The target is a DUF3489 domain-containing protein from Sphingomonadales.

Target sequence: MSRTTRKAAEQANTSPEPTTKIGTVTALLQRKIGATLAEMMDATGWQPHSTRAVLTGLRKKGHVLEKSKRDDATCYRIVELA

Starting nanobody, numbered sequentially along the chain: QVQLQESGGGLVQAGGSLRLSCAASGSTSRINTMGWYRQAPGKLRELVAAINRFGQTNYADSVKGRFTISRDNAKNTVYLQMNSLKAEDTAVYYCNAYTIINGVIYEYWGQGTQVTVSS

Predicted structure:
């Protein structure tokens, strides 16, 4: 069983390992379910306005974001990377 | 490390109802989002419904108004109530969970449970 040296490869999927909070938000937005503002704020500790500003910045960089609704919350998803 | 166990699948007549359950075990305090995907023969796996730790839900358009996702935090269990079932709902239904640990997103899947809707 010498091939067992890859012991960490048993999980089905992982995101890229982000180095910044913007990287974490970008990874959340790439999930098929996307992310709500609350999810992005929880992952980063950011305030609502700072979180929305990041979304604007991602659009300016060329990412295409889709909005959808979850009951009383807006959900964002990257549907095309820049 | 999260393990997911589905139950509640089976055979049901069109127009009928089923309730799926998915119990999570292991490091469940880090679960950000749980949900259901389905895959019919010859088709790609598609999102059905998801719910996050704040109670915010997401549904595929094809199931809105018919399916309801809910979560029991005390039991670390998510439910999918499926009403007004149609033949096109026939698929293997998979439970899915995302965790976030130090900015890294981990994704987990159950083994699947068959739902078959007969006419």
């Amino acid at each position: 069983m010498s091939r067992t040296t890859r012991k960490a490869a048993e999980q089905a999927n992982t995101s890229p390992e982000p180095t910044t909070k913007i990287g974490t938000v970008t990874a959340l937005l790439q999930r098929k379910i996307g992310a709500t503002l609350a999810e992005m704020m929880d992952a980063t500790g950011w305030q609502p306005h700072s979180t929305r500003a990041v979304l604007t910045g991602l659009r300016k960089k060329g990412h295409v974001l889709e909005k959808s609704k979850r009951d009383d919350a807006t959900c964002y998803r990257i549907v095309e990377l820049a | 490390q999260v393990q997911l166990q589905e139950s509640g699948g089976g055979l049901v007549q069109a127009g009928g109802s089923l309730r799926l359950s998915c119990a999570a075990s292991g490091s469940t305090s880090r679960i950000n989002t749980m949900g259901w995907y389905r895959q019919a023969p010859g088709k790609l796996r598609e999102l059905v419904a998801a719910i996050n730790r704040f109670g915010q839900t997401n549904y595929a358009d094809s199931v809105k108004g018919r399916f309801t996702i809910s979560r029991d935090n005390a039991k670390n269990t998510v439910y999918l109530q499926m009403n007004s079932l149609k033949a096109e709902d026939t698929a293997v239904y998979y439970c899915n969970a995302y965790t976030i640990i130090n900015g890294v997103i981990y994704e987990y899947w159950g083994q699947g449970t068959q739902v078959t809707v007969s006419s």

Every structure and binding effect here is a computed prediction, plausible but not measured.

## Trial 1: N58L + I105V

True or false: is N58L + I105V predicted to strengthen binding? True, and both replacements enter the running best. In CDR2, N58 hydrogen-bonded to the backbone of target I33; leucine instead rests against that residue, which may suit its hydrophobic side chain, and still touches target R70. In CDR3, V105 keeps target A27 and L28, exchanging S15 for R31. Either replacement could explain the gain.

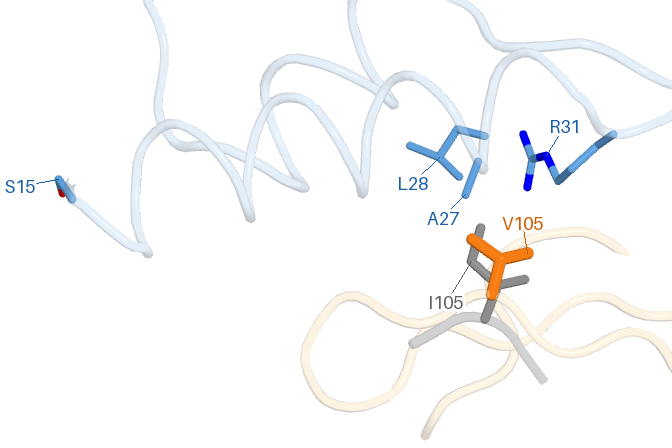
I105V near target S15, A27, L28 and R31, with the old side chain gray, the new one orange and target residues blue. In every panel, a dashed line is a polar contact in that particular model; the text follows the consensus of the predictions, so the two can differ.

## Trial 2: T33H + R53G

What is the predicted effect of T33H + R53G on binding? Decline, and a steep one. Binder T33 touched target I33 and hydrogen-bonded to E39, while R53 formed a salt bridge with target D42. The variant cannot be placed reliably, perhaps because glycine removes that charge pair or histidine fits poorly.

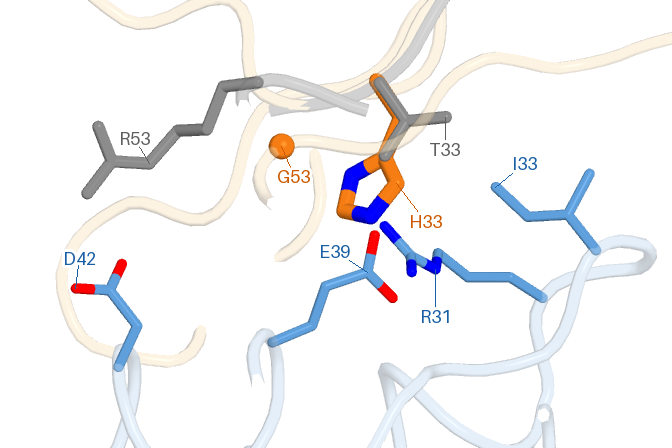
T33H + R53G laid onto the earlier pose, beside target R31, I33, E39 and D42.

## Trial 3: F54N + V105Y

How does F54N + V105Y look for binding? Poor: predicted binding deteriorates sharply, and no dependable complex emerges. The ring of F54 in CDR2 covered target A38, E39 and D42, a surface that asparagine would probably cover less well. Tyrosine may also crowd target A27 and L28.

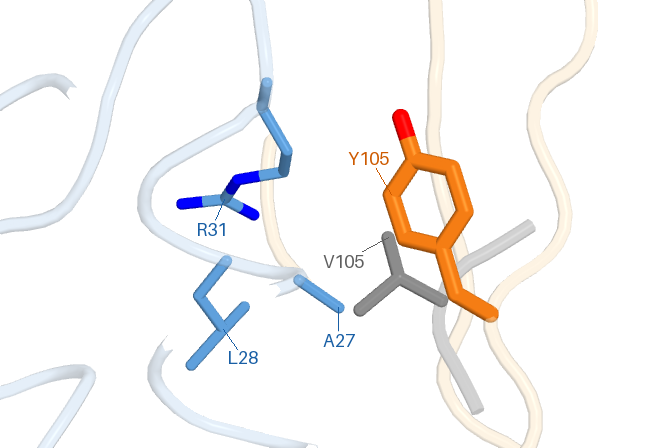
V105Y laid onto the earlier pose, beside target A27, L28 and R31.

## Trial 4: F54R + G103V

Is it true that F54R + G103V strengthens predicted binding? No, it gets much weaker, and the binder's position becomes uncertain. Arginine might seem suited to acidic target E39 and D42, but it costs the phenyl ring. G103 in CDR3 bonded to target T24 through its backbone, which valine also has, so suspicion leans toward F54R.

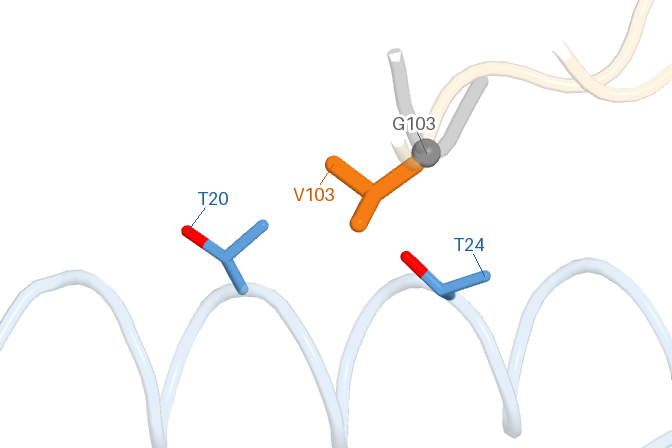
G103V laid onto the earlier pose, beside target T20 and T24.

## Trial 5: N32D + L58M + Y59D + Y98R

What verdict describes the modelled effect of N32D + L58M + Y59D + Y98R? Decline, a large one, with no trustworthy structure. Y98 in CDR3 lay against target R31 and I33, so arginine there could bring like charges together. N32's hydrogen bond to target R31 and L58's packing are also at stake; Y59 had no lasting contact. The cause cannot be singled out.

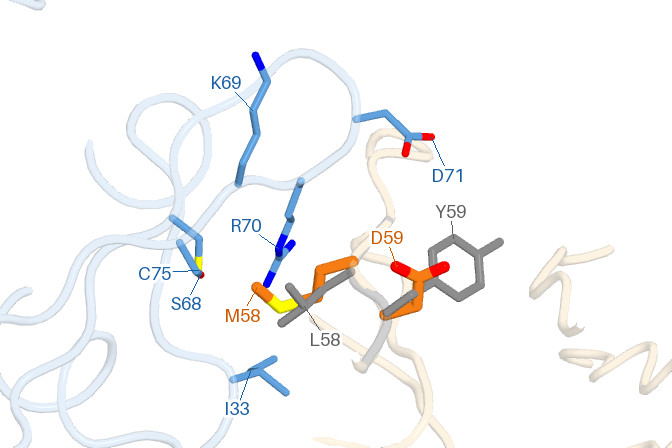
L58M + Y59D laid onto the earlier pose, beside target I33, S68, K69, R70, D71 and C75.

## Trial 6: N52R + L58N

What are the prospects for N52R + L58N? Poor: predicted binding falls heavily, leaving no credible placement. L58N restores a residue that the starting design accommodated, so N52R is the likelier cause. N52 in CDR2 nestled against target E39 and hydrogen-bonded to it; arginine may be too long, despite its complementary charge.

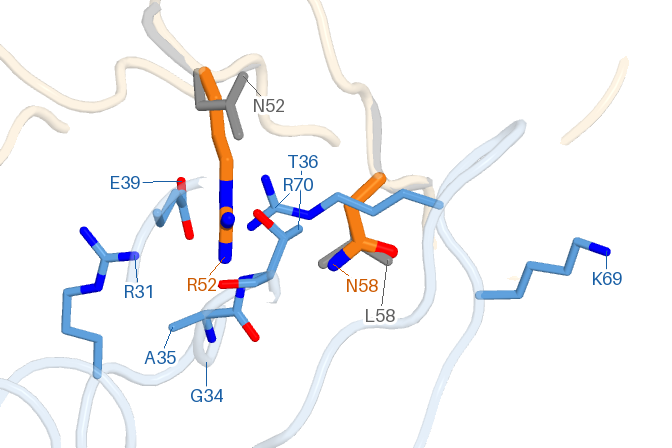
N52R + L58N laid onto the earlier pose, beside target R31, G34, A35, T36, E39, K69 and R70.

## Trial 7: N52S + T57P

True or false: should N52S + T57P bind more strongly? False; predicted binding is far weaker, and the docking is unresolved. Serine may be too short to reach target E39. T57 hydrogen-bonded to target D71, and proline has neither a hydroxyl nor a backbone NH to offer.

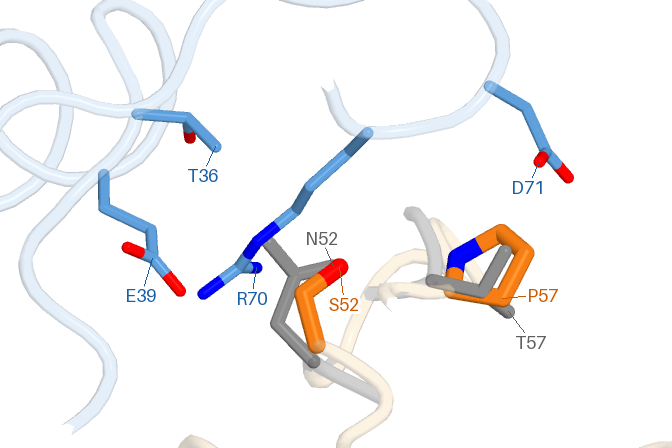
N52S + T57P laid onto the earlier pose, beside target T36, E39, R70 and D71.

## Trial 8: M34D + E107L

What does M34D + E107L do to predicted binding? Improvement, and a large one; both replacements are kept. Neither old residue had a persistent contact in the running best. Now D34 in CDR1 forms a salt bridge with target R31 and touches I33, while L107 in CDR3 leans against R31. Engaging that arginine plausibly outweighs D34's closeness to like-charged target E39.

The binder also shifts. Its R30 pairs with target D42, and Q56 and T57 gain backbone hydrogen bonds to target R70 and D71, while its N32 and T33 lose their contacts.

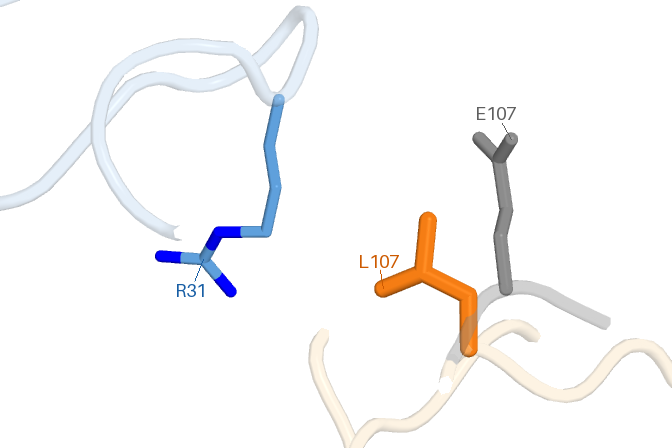
E107L beside target R31.

## Trial 9: T57W + V105L

How does T57W + V105L look? Promising: predicted binding improves, and the pair joins the running best. W57 keeps the backbone-to-backbone bond with target D71, trading threonine's other hydrogen bonds for packing. L105 holds target A27 and L28 and reaches R31, which V105 no longer touched. Added surface contact at either position may explain the gain.

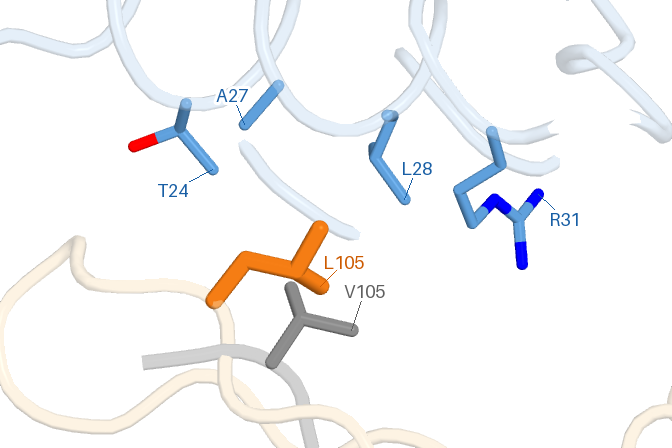
V105L beside target T24, A27, L28 and R31.

## Trial 10: G103F + L105I

Is G103F + L105I predicted to bind better, true or false? False; it is essentially unchanged, so the running best stands. F103 adds contact with target T20 and K21 and retains the backbone bond to T24, so glycine appears dispensable. I105 swaps target R31 for T24 while keeping A27 and L28.

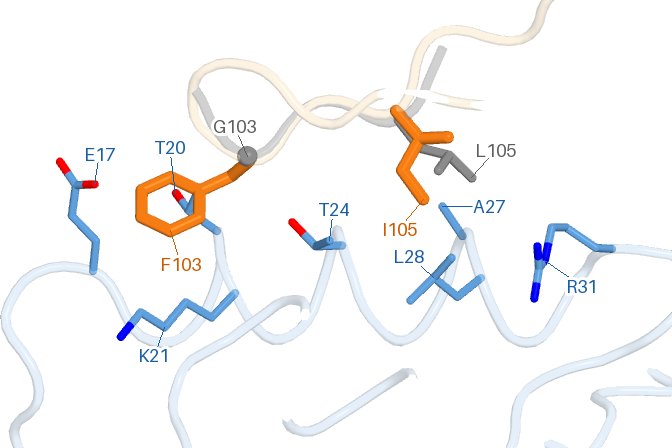
G103F + L105I beside target E17, T20, K21, T24, A27, L28 and R31.

## Trial 11: F54M + Y98W

Which word sums up the predicted effect of F54M + Y98W? Decline. Both new residues keep their predecessors' partners: target A38, E39 and D42 for M54, and target L28 and R31 for W98. But the binder moves, its L58 leaving target R70 and its I100 leaving target A43. Altered side-chain shapes may unsettle the wider fit.

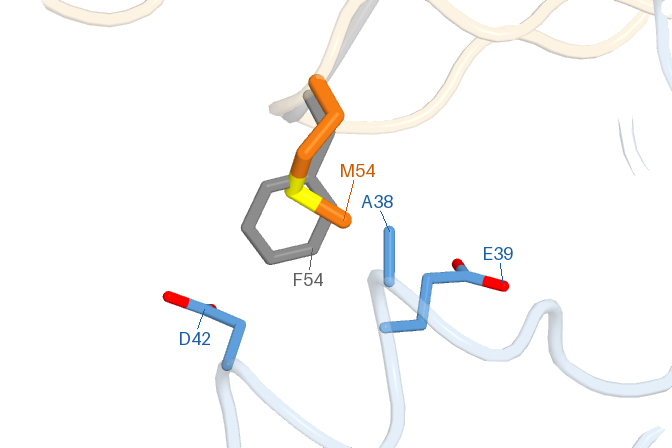
F54M beside target A38, E39 and D42, with the old binder laid onto the new pose.

## Trial 12: F54Y + I100D

How does binding look with F54Y + I100D? Poor: the prediction worsens greatly and yields no reliable arrangement. I100 in CDR3 sat against target T24 and A43, where burying a charge would probably be costly. Tyrosine adds only a hydroxyl to F54, but cannot be cleared of blame.

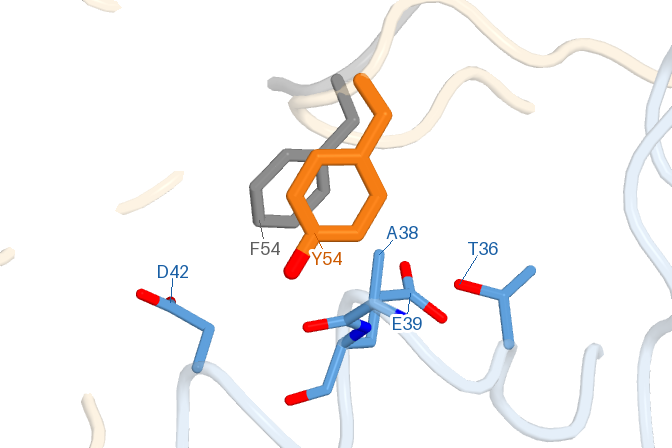
F54Y laid onto the earlier pose, beside target T36, A38, E39 and D42.

## Trial 13: R53G + F54E

True or false: does R53G + F54E help predicted binding? False; it weakens drastically, with no convincing complex. Glycine removes the salt bridge to target D42, and glutamate replaces the ring with a negative charge that target E39 and D42 would likely repel.

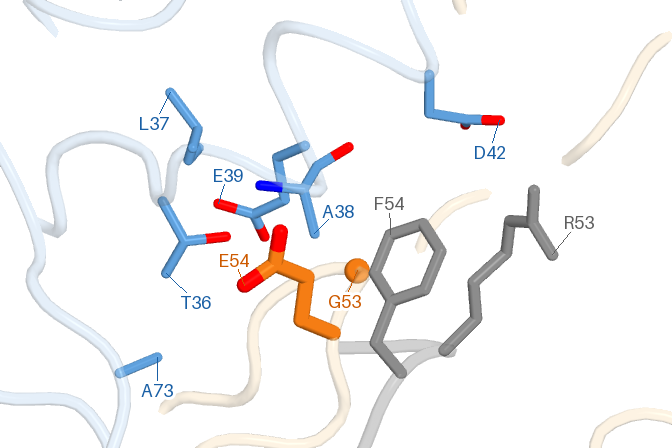
R53G + F54E laid onto the earlier pose, beside target T36, L37, A38, E39, D42 and A73.

## Trial 14: G103R + L107I

What change in binding is expected from G103R + L107I? None, to speak of, and neither replacement is kept. As the binder shifts, R103 keeps the bond to target T24, touches T20 and hydrogen-bonds to the T19 backbone. I107 only grazes target Q11 and R31, so gains and losses may cancel.

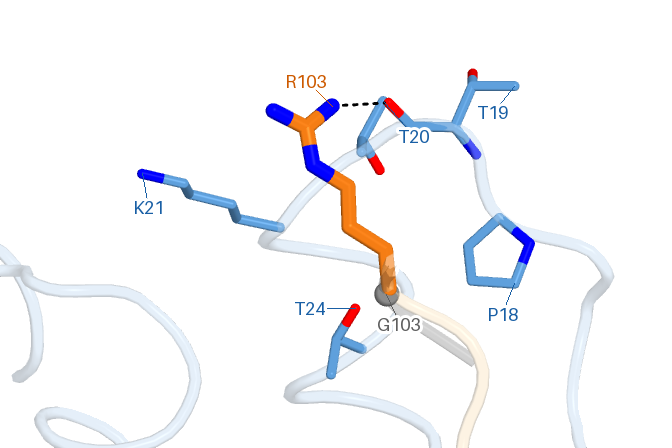
G103R beside target P18, T19, T20, K21 and T24, with the old binder laid onto the new pose.

## Trial 15: Q56N + W57T

How does Q56N + W57T fare? Poorly: predicted binding drops a long way. Q56 hydrogen-bonded to target T36 and touched T36 and A73; the shorter asparagine engages only target R70. T57 still bonds to target D71 but lacks tryptophan's packing and the backbone-to-backbone link. N52 also loses its hydrogen bond to target E39, suggesting that CDR2 loosens as a unit.

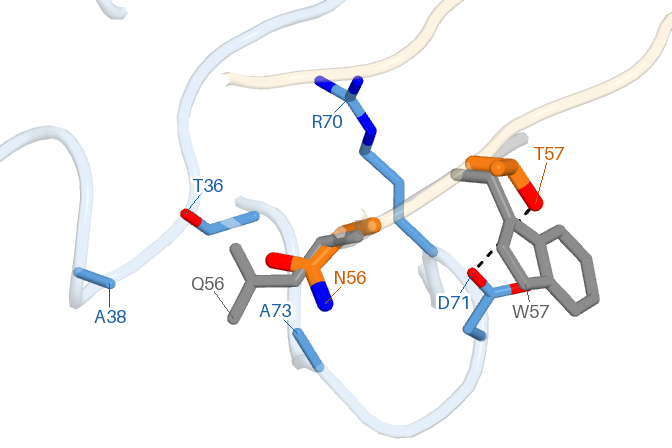
Q56N + W57T beside target T36, A38, R70, D71 and A73.

## Trial 16: T28I + T33I + T99V + G103D

True or false: is T28I + T33I + T99V + G103D expected to strengthen binding? True, and all are carried forward. Binder positions 28, 33 and 99 have no steady contact before or after. D103 keeps the backbone bond to target T24, touches T20 and forms a salt bridge with K21, although L105 loses target R31. The charge pair is a plausible cause, but the other replacements could act indirectly.

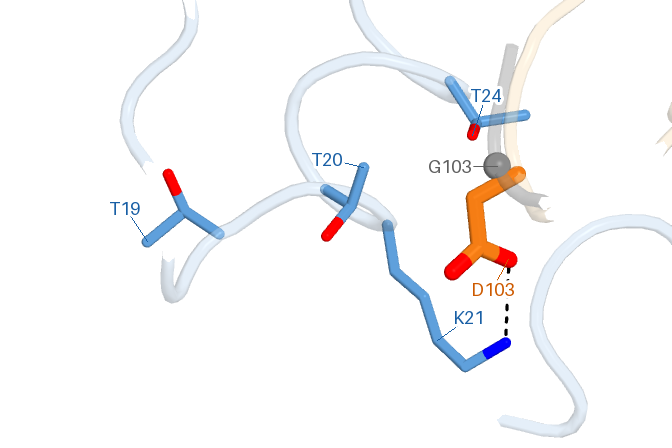
G103D beside target T19, T20, K21 and T24.

## What the target wants

Trial 16 gives the best design overall, with a confidently modelled interface and far better predicted binding than the start.

Final sequence: QVQLQESGGGLVQAGGSLRLSCAASGSISRINIDGWYRQAPGKLRELVAAINRFGQWLYADSVKGRFTISRDNAKNTVYLQMNSLKAEDTAVYYCNAYVIINDVLYLYWGQGTQVTVSS

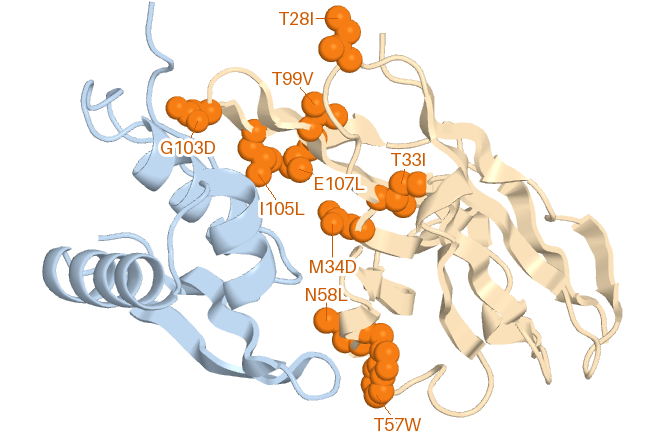
The final complex, target pale blue and binder pale orange, with side chains that differ from the start as orange spheres.

The predictions favor complementary charges: binder R30 and R53 facing target D42, D34 facing target R31, and D103 facing target K21. In CDR2, they favor the amides N52 and Q56 for hydrogen bonds to target E39 and T36, the F54 ring over target A38, E39 and D42, and W57 with its backbone bonded to target D71.

Nonpolar side chains supply the rest. Binder L47, A50 and L58 surround target I33, while Y98, I100 and medium-sized aliphatic L105 cover target T24, A27, L28, R31 and A43. Binder position 103 tolerates varied side chains while its backbone holds target T24.

Since replacements always came in groups, the warnings are inferences. The predictions argue against replacing binder N52, R53 or F54, shortening Q56, placing proline at 57 or tyrosine at 105, and putting charges at 98 or 100.